# Mutating a minibinder against a DksA C4-type domain-containing protein

The site on this DksA C4-type domain-containing protein poses a problem of mixed chemistry. Aliphatic and aromatic side chains lie among acidic and basic ones, across helices and loops, so a binder must cover nonpolar surface while accommodating the charges beside it.

All structures are computed, and each change in binding reflects how a structure prediction model scores the variant's interface, not a measurement.

Target sequence: MMSELEQLKEDICMKSFGRSRNLALAAGQCVKCGTYDLDFRDEPSQREYKLTVWCQSCQDDFFGLGSDGEIAWEEDED

Starting binder, 88 residues: PNKALEMIEKARPYLPPEIAEEILAKQRRAEKYSGDPFLVNTVVALRLAEHAEEELERRLKSGEISEKEFKEQIVEAKNIIANIFFNQ

Predicted structure:
């Protein structure tokens, strides 16, 4: 049986994306856009998939990264 | 009010301090770029749930908390995140 926190993650994804987190992980699917094209450019992106269950494209769109993994927006981090 | 910040601060007792600060930093960047506060809240809630579970499992294995305390703290962490995220 899933822990309460694992069930919470399932409920969050159902609310936000209308898709089961657990089924998407099992099927190798992006929980956000539904694609089965899960090619990741690096290990941090693979780890992010295990958390958010997002393909590389959805990660890049959210984090403001270009297709090469470079920040695609102006950053002012002092 | 900022739901992401509220979730982080209330869940902080169940997180390593360095993880809480990392989540705060990522949330600030995501707010600047994404412009979608619900999506930012979604990612924060998922990160908190994952890291709280990992930390509570560590405390159980180290003997810092009993199995009964672990089950109770899992539920408390869940309630904190769920009540804020689902706006109950």
């Amino acid at each position: 049986m899933m822990s309460e926190l694992e069930q919470l993650k399932e409920d969050i994804c159902m609310k936000s994306f209308g898709r089961s987190r657990n089924l998407a992980l099992a099927a190798g699917q992006c929980v956000k856009c539904g694609t089965y094209d899960l090619d990741f450019r690096d290990e941090p992106s693979q780890r992010e998939y295990k958390l958010t269950v997002w393909c590389q494209s959805c990660q890049d769109d959210f984090f403001g990264l270009g297709s090469d993994g470079e920040i695609a927006w102006e950053e002012d981090e002092d | 009010p900022n739901k992401a910040l509220e979730m982080i601060e209330k869940a902080r007792p169940y997180l390593p301090p360095e993880i809480a600060e990392e989540i705060l930093a990522k949330q600030r960047r995501a707010e600047k770029y994404s412009g979608d506060p619900f999506l930012v809240n979604t990612v924060v809630a998922l990160r908190l749930a994952e890291h709280a579970e990992e930390e509570l499992e560590r405390r159980l294995k180290s003997g810092e908390i009993s199995e009964k305390e672990f089950k109770e703290q899992i539920v408390e962490a869940k309630n904190i995140i769920a009540n804020i995220f689902f706006n109950q």

Each trial mutates the incumbent, the best design so far, and is compared with it.

## 1. V40L, L46N and K78L

Together, V40L, L46N and K78L are predicted to weaken binding greatly. In binder helix 3, L46 packs against target K9, I12 and C13, whereas polar asparagine keeps only I12. L40 still meets target F62, and L78 adds target L5. Poorer nonpolar packing at 46 is a plausible cause, though it is not isolated. The starting design remains the incumbent.

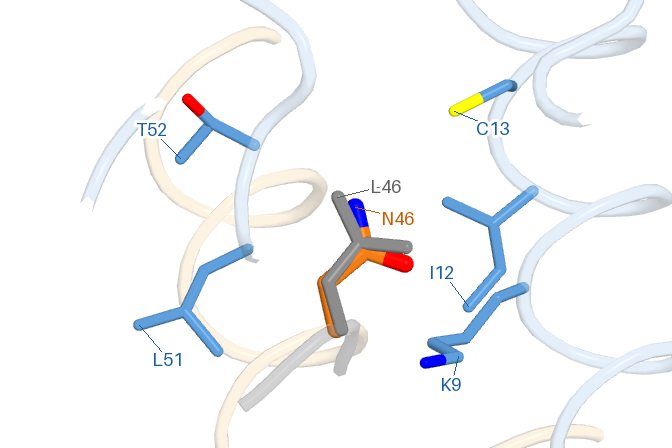
L46N near target K9, I12 and C13, with the old side chain gray, the new one orange and target residues blue. Throughout, dashed lines are the polar contacts of just the one model drawn; the text counts only contacts that most of the models share.

## 2. P1S

P1S is predicted to stabilize the complex and is carried forward. Neither proline nor serine at the binder's N-terminus makes a steady target contact, so the contacts do not explain the gain.

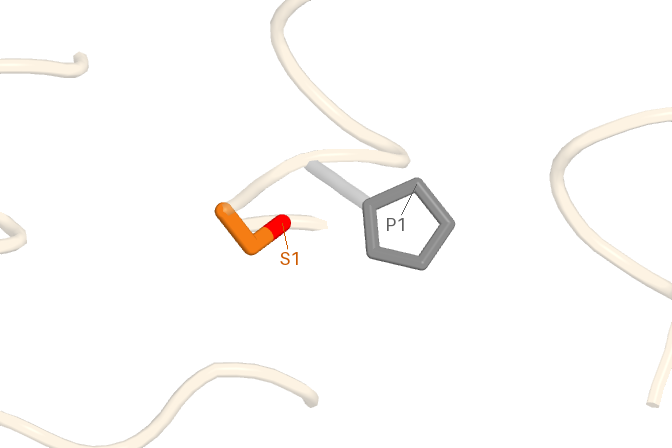
P1S, with the old binder laid onto the new pose and no target residue close enough to draw.

## 3. A30F, V43P and F86L

The variant with A30F, V43P and F86L is inferior by the score and is dropped. Binder F30 meets target F63 instead of F62. P43 keeps target W54 and F62, but proline may distort helix 3, and binder L39 and V40 both lose contacts. In helix 4, F86 covers target D11, I12 and K15, while leucine retains only K15. Any of the three could contribute.

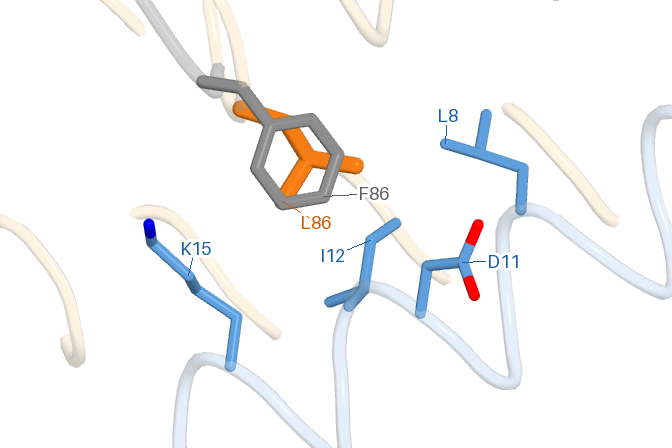
F86L beside target L8, D11, I12 and K15.

## 4. Y33E

Y33E leaves predicted binding about the same, and the incumbent stands. The tyrosine, in binder helix 2, rests on target F62, G64 and W73; glutamate meets F63 and G64. Trading a ring for a charge at no clear cost suggests a permissive position.

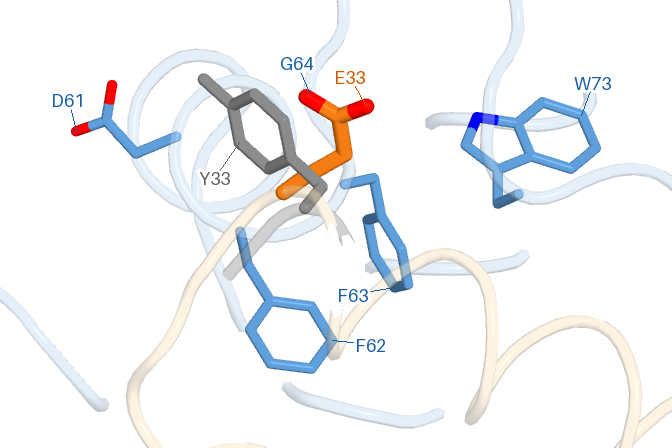
Y33E near target F62, F63, G64 and W73.

## 5. L39T, A49G and A77S

L39T, A49G and A77S together are predicted to destabilize the complex and are not kept. Binder L39 spans target F17, K32, W54 and F62, but the shorter threonine reaches only the last two. G49 gives up alanine's contact with target K9, while S77 stays against target L5. Reduced packing along helix 3 may account for the loss.

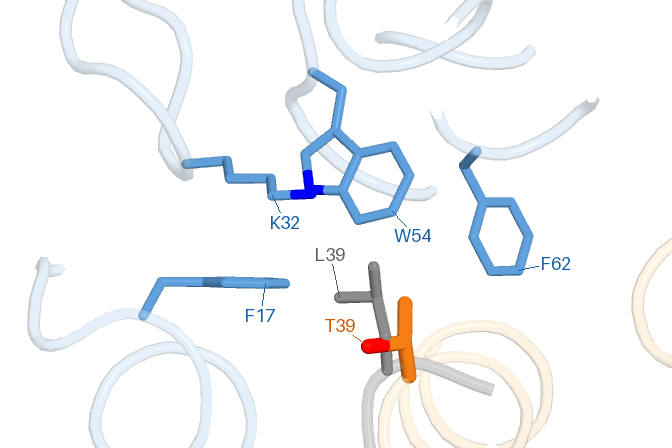
L39T among target F17, K32, W54 and F62.

## 6. Y33R

With Y33R, the design is predicted to bind about as well as the incumbent, which stays. Arginine keeps target G64 and W73, loses F62 and hydrogen-bonds to the backbone of target D61. Position 33 thus appears to accept either charge.

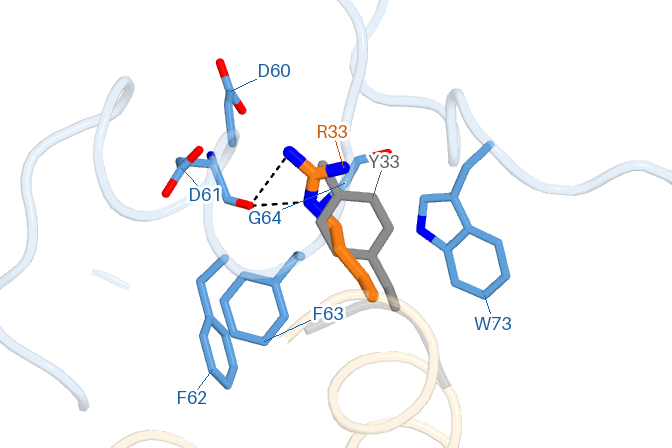
Y33R near target D61, F62, G64 and W73.

## 7. A52L, I74L and F85L

A52L, I74L and F85L make no clear difference to the score and are set aside. Binder residue 52 only grazes target L5 in either form. In helix 4, L74 keeps target L5 but loses E4, and L85 keeps target I12 but loses K15. The retained nonpolar contacts may suffice, or a new salt bridge from binder K26 to target E48 may compensate.

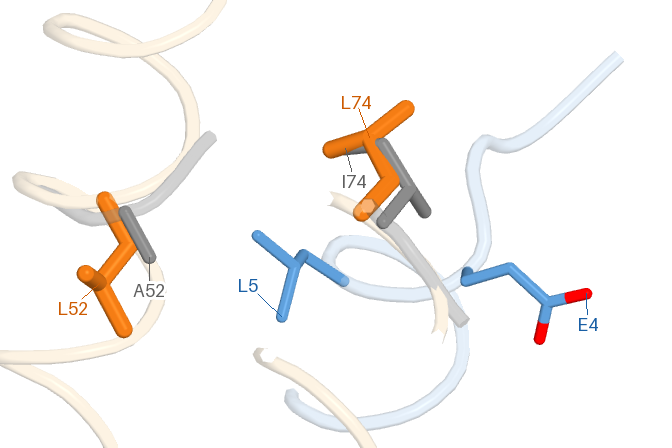
I74L and A52L near target E4 and L5.

## 8. A49Y

A49Y alone is predicted to bind far worse and is discarded. Alanine in helix 3 sits against target K9, whereas tyrosine meets target L5 and L8. Binder E53 loses its hydrogen bond to target S3, and binder I74 leaves target E4. The ring probably crowds a closely fitted stretch of the interface.

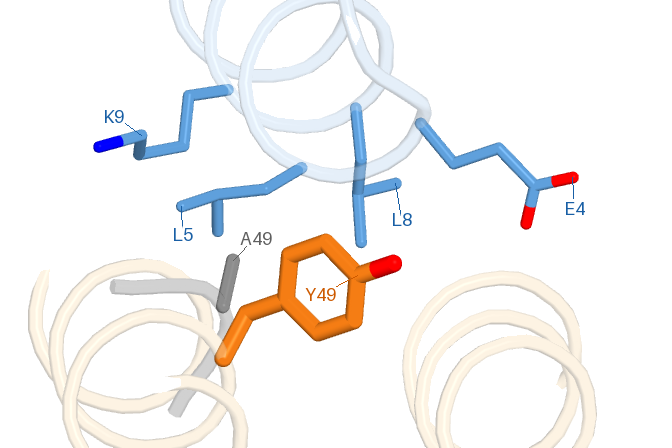
A49Y near target E4, L5, L8 and K9.

## 9. Y33L

Predicted binding is essentially unchanged by Y33L, so tyrosine remains. Leucine keeps target G64 and W73 and exchanges F62 for F63. With acidic, basic and aliphatic replacements all tolerated, this position seems to need no particular chemistry.

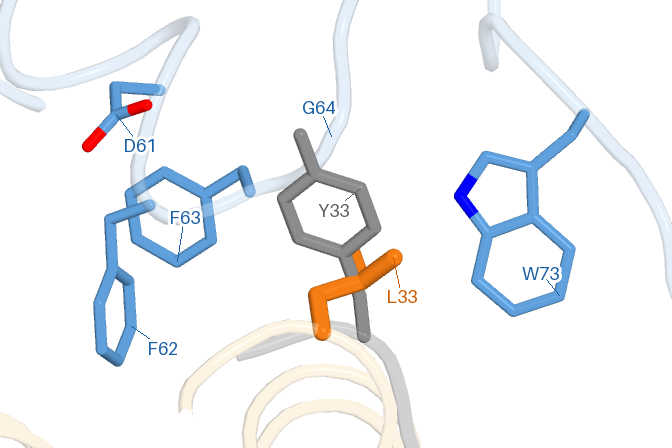
Y33L near target F62, F63, G64 and W73.

## 10. Y33F, A49H and F86L

Combining Y33F, A49H and F86L is predicted to destabilize the complex severely, and none is kept. Binder F33 meets target F63 and G64, and L86 retains phenylalanine's partners while adding target L8. H49, like the tyrosine before it, contacts target L5 and L8 instead of K9, and binder E53 loses its bonds to target S3 and K9. The resemblance to trial 8 points to bulk at 49.

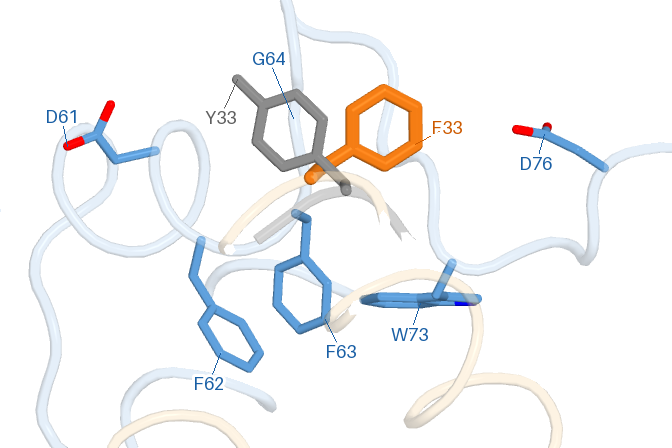
Y33F near target F62, F63, G64 and W73.

## 11. E50K, K78L and F86L

The set E50K, K78L and F86L is predicted to weaken binding and is dropped. Lysine at binder position 50 removes a repulsion with target E6 but also a salt bridge to target K9, and binder E53 loses its own bridge to K9. L78 adds target L5, while L86 gives up target D11 and I12. The individual effects cannot be separated.

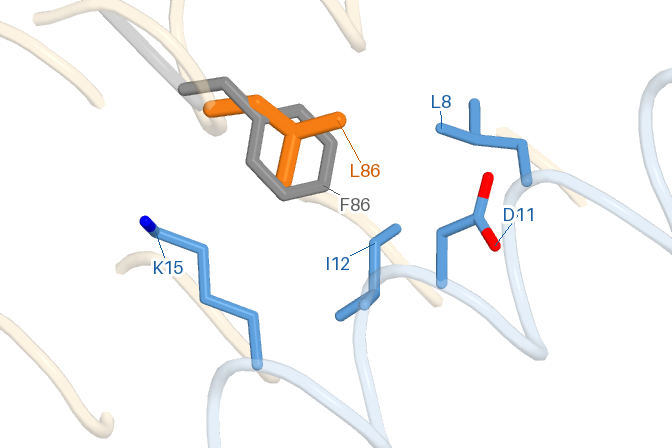
F86L near target L8, D11, I12 and K15.

## 12. A45I, L46R and F85L

A45I, L46R and F85L yield a design that is inferior by the score, leaving the incumbent in place. Binder I45 packs against target L8 and I12, while R46 loses I12 and hydrogen-bonds to the backbone of target T52. L85 scarcely reaches target I12, and binder T42 loses target S16 and F17. The larger side chains may shift helix 3.

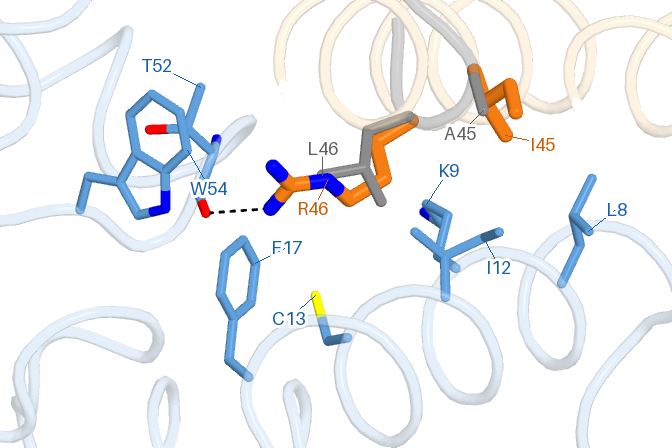
L46R and A45I near target L8, K9, I12, C13 and T52.

## 13. V75Y

V75Y is neutral by the score and is not adopted. Valine in binder helix 4 lies against target E4, which tyrosine only brushes. That contact seems to contribute little.

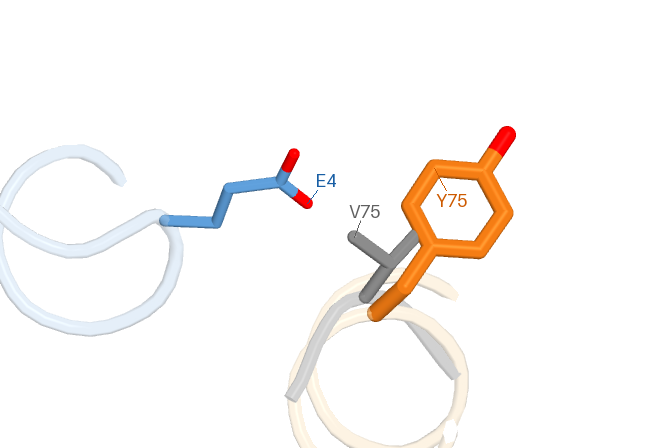
V75Y beside target E4.

## 14. K32Y, E53Q and F86Y

K32Y, E53Q and F86Y neither strengthen nor weaken predicted binding appreciably, and the incumbent holds. Binder Y32 makes fuller contact with target W73 than lysine does. Q53 replaces a repulsion with target E6 by hydrogen bonds, but forfeits the salt bridge to target K9. Y86 keeps target K15, loses D11 and bonds to the backbone of I12. Gains and losses may cancel.

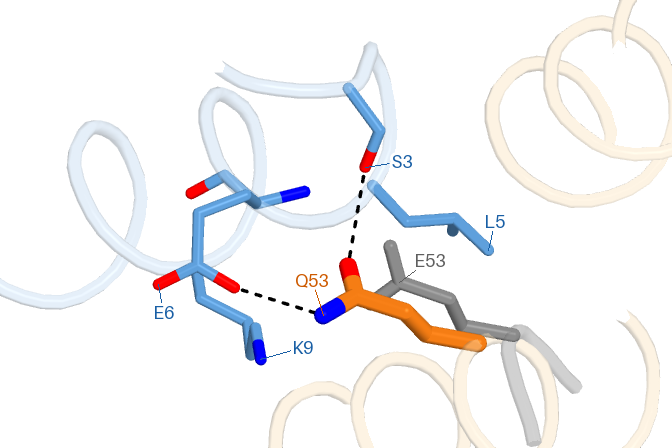
E53Q near target S3, L5, E6 and K9.

## 15. K3P, A45G and E50K

The design carrying K3P, A45G and E50K is predicted to bind better and becomes the incumbent. Binder position 3 has no steady target contact, and 45 only skims target I12, before and after. K50 keeps target L51 and sheds the repulsion with target E6, although the salt bridges from binder positions 50 and 53 to target K9 disappear. Charge relief may help, but E50K also appears in the inferior variant of trial 11, so no single mutation can be credited.

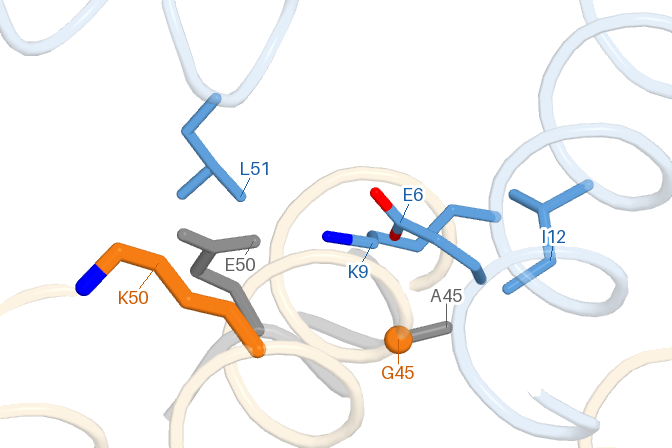
E50K and A45G near target E6, K9, I12 and L51.

## 16. R28I

R28I has no evident effect on predicted binding and is not retained. Neither side chain at this position in binder helix 2 touches the target steadily, consistent with the result.

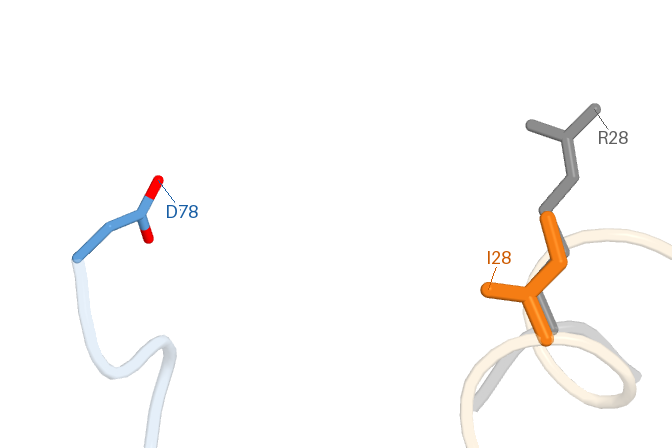
R28I with target D78.

## 17. F86S

F86S is predicted to weaken binding, so phenylalanine stays. Its ring covers target D11, I12 and K15, whereas serine makes no steady contact. This single mutation suggests that the end of binder helix 4 needs a side chain large enough to shield target I12 and its neighbors.

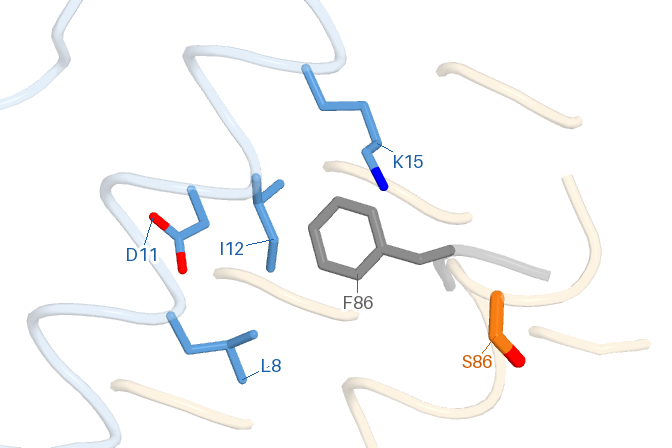
F86S near target L8, D11, I12 and K15.

## 18. A30G

A30G is superior by the score and is carried forward. Removing the methyl group nearly eliminates this residue's contact with target F62, and binder Y33 loses target F62 and W73. However, binder K26 and R29 now pack against target F63, and R29 hydrogen-bonds to its backbone. Glycine may let helix 2 settle closer to F63.

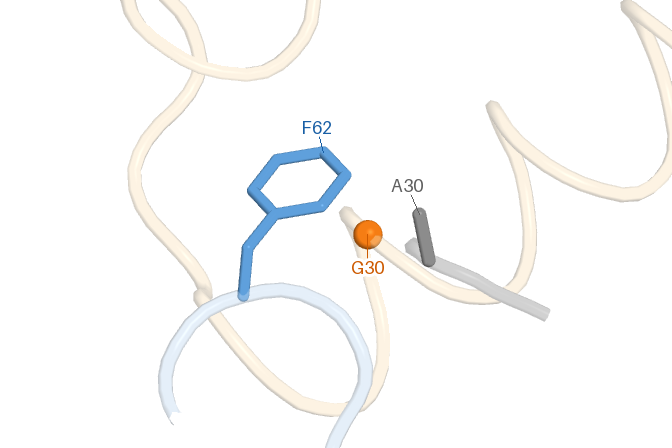
A30G beside target F62.

## 19. L46R

L46R on its own is predicted to destabilize the complex drastically and is not kept. Leucine packs against target K9, I12 and C13; with arginine, no reliable bound arrangement emerges, so new contacts cannot be assigned. A long cation probably suits this largely nonpolar patch beside a lysine poorly. The milder loss in trial 12 involves a different background and two accompanying mutations.

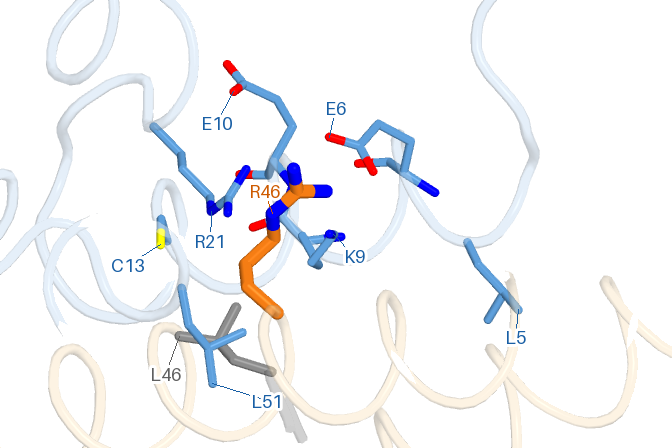
L46R, with the variant laid onto the earlier design's pose, near target E6, K9, C13 and L51.

## The resulting design

The best design overall comes from trial 18 and carries P1S, K3P, A30G, A45G and E50K. It is predicted to bind far better than the starting design, with a confidently modelled interface.

Final sequence: SNPALEMIEKARPYLPPEIAEEILAKQRRGEKYSGDPFLVNTVVGLRLAKHAEEELERRLKSGEISEKEFKEQIVEAKNIIANIFFNQ

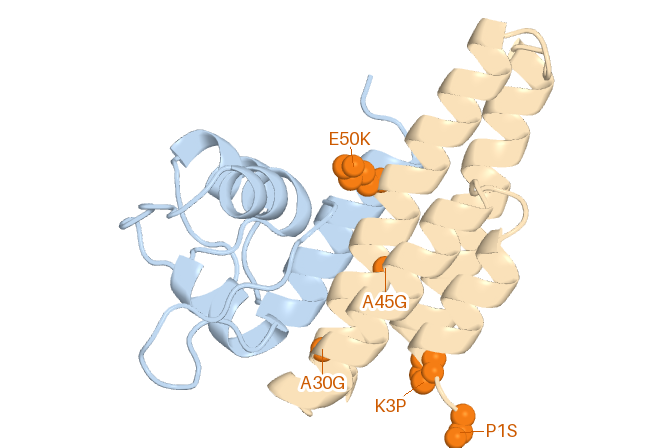
The whole final complex, with the target pale blue, the binder pale orange and side chains that differ from the start as orange spheres.

## What the target asks of a binder

The predictions favor a nonpolar core on binder helix 3, with leucine at 46 against target K9, I12 and C13, and alanine at 49 against K9. Binder L39 and V43 cover target W54 and F62, although their replacements are tested only in combination. Binder T42, R47 and E53 supply polar contacts to target S16, E48 and S3, respectively.

On helix 4, the predictions favor a large side chain, preferably aromatic, at 86, over target I12 and K15. On helix 2, they favor glycine at 30, with K26 and R29 against target F63. Binder positions 28, 33 and 75 appear tolerant, and lysine at 50 is supported only as part of a set.

The substitutions to avoid are polar or charged residues at 46, rings at 49 and a small side chain at 86, and, with less certainty, a shorter side chain at 39 or proline at 43.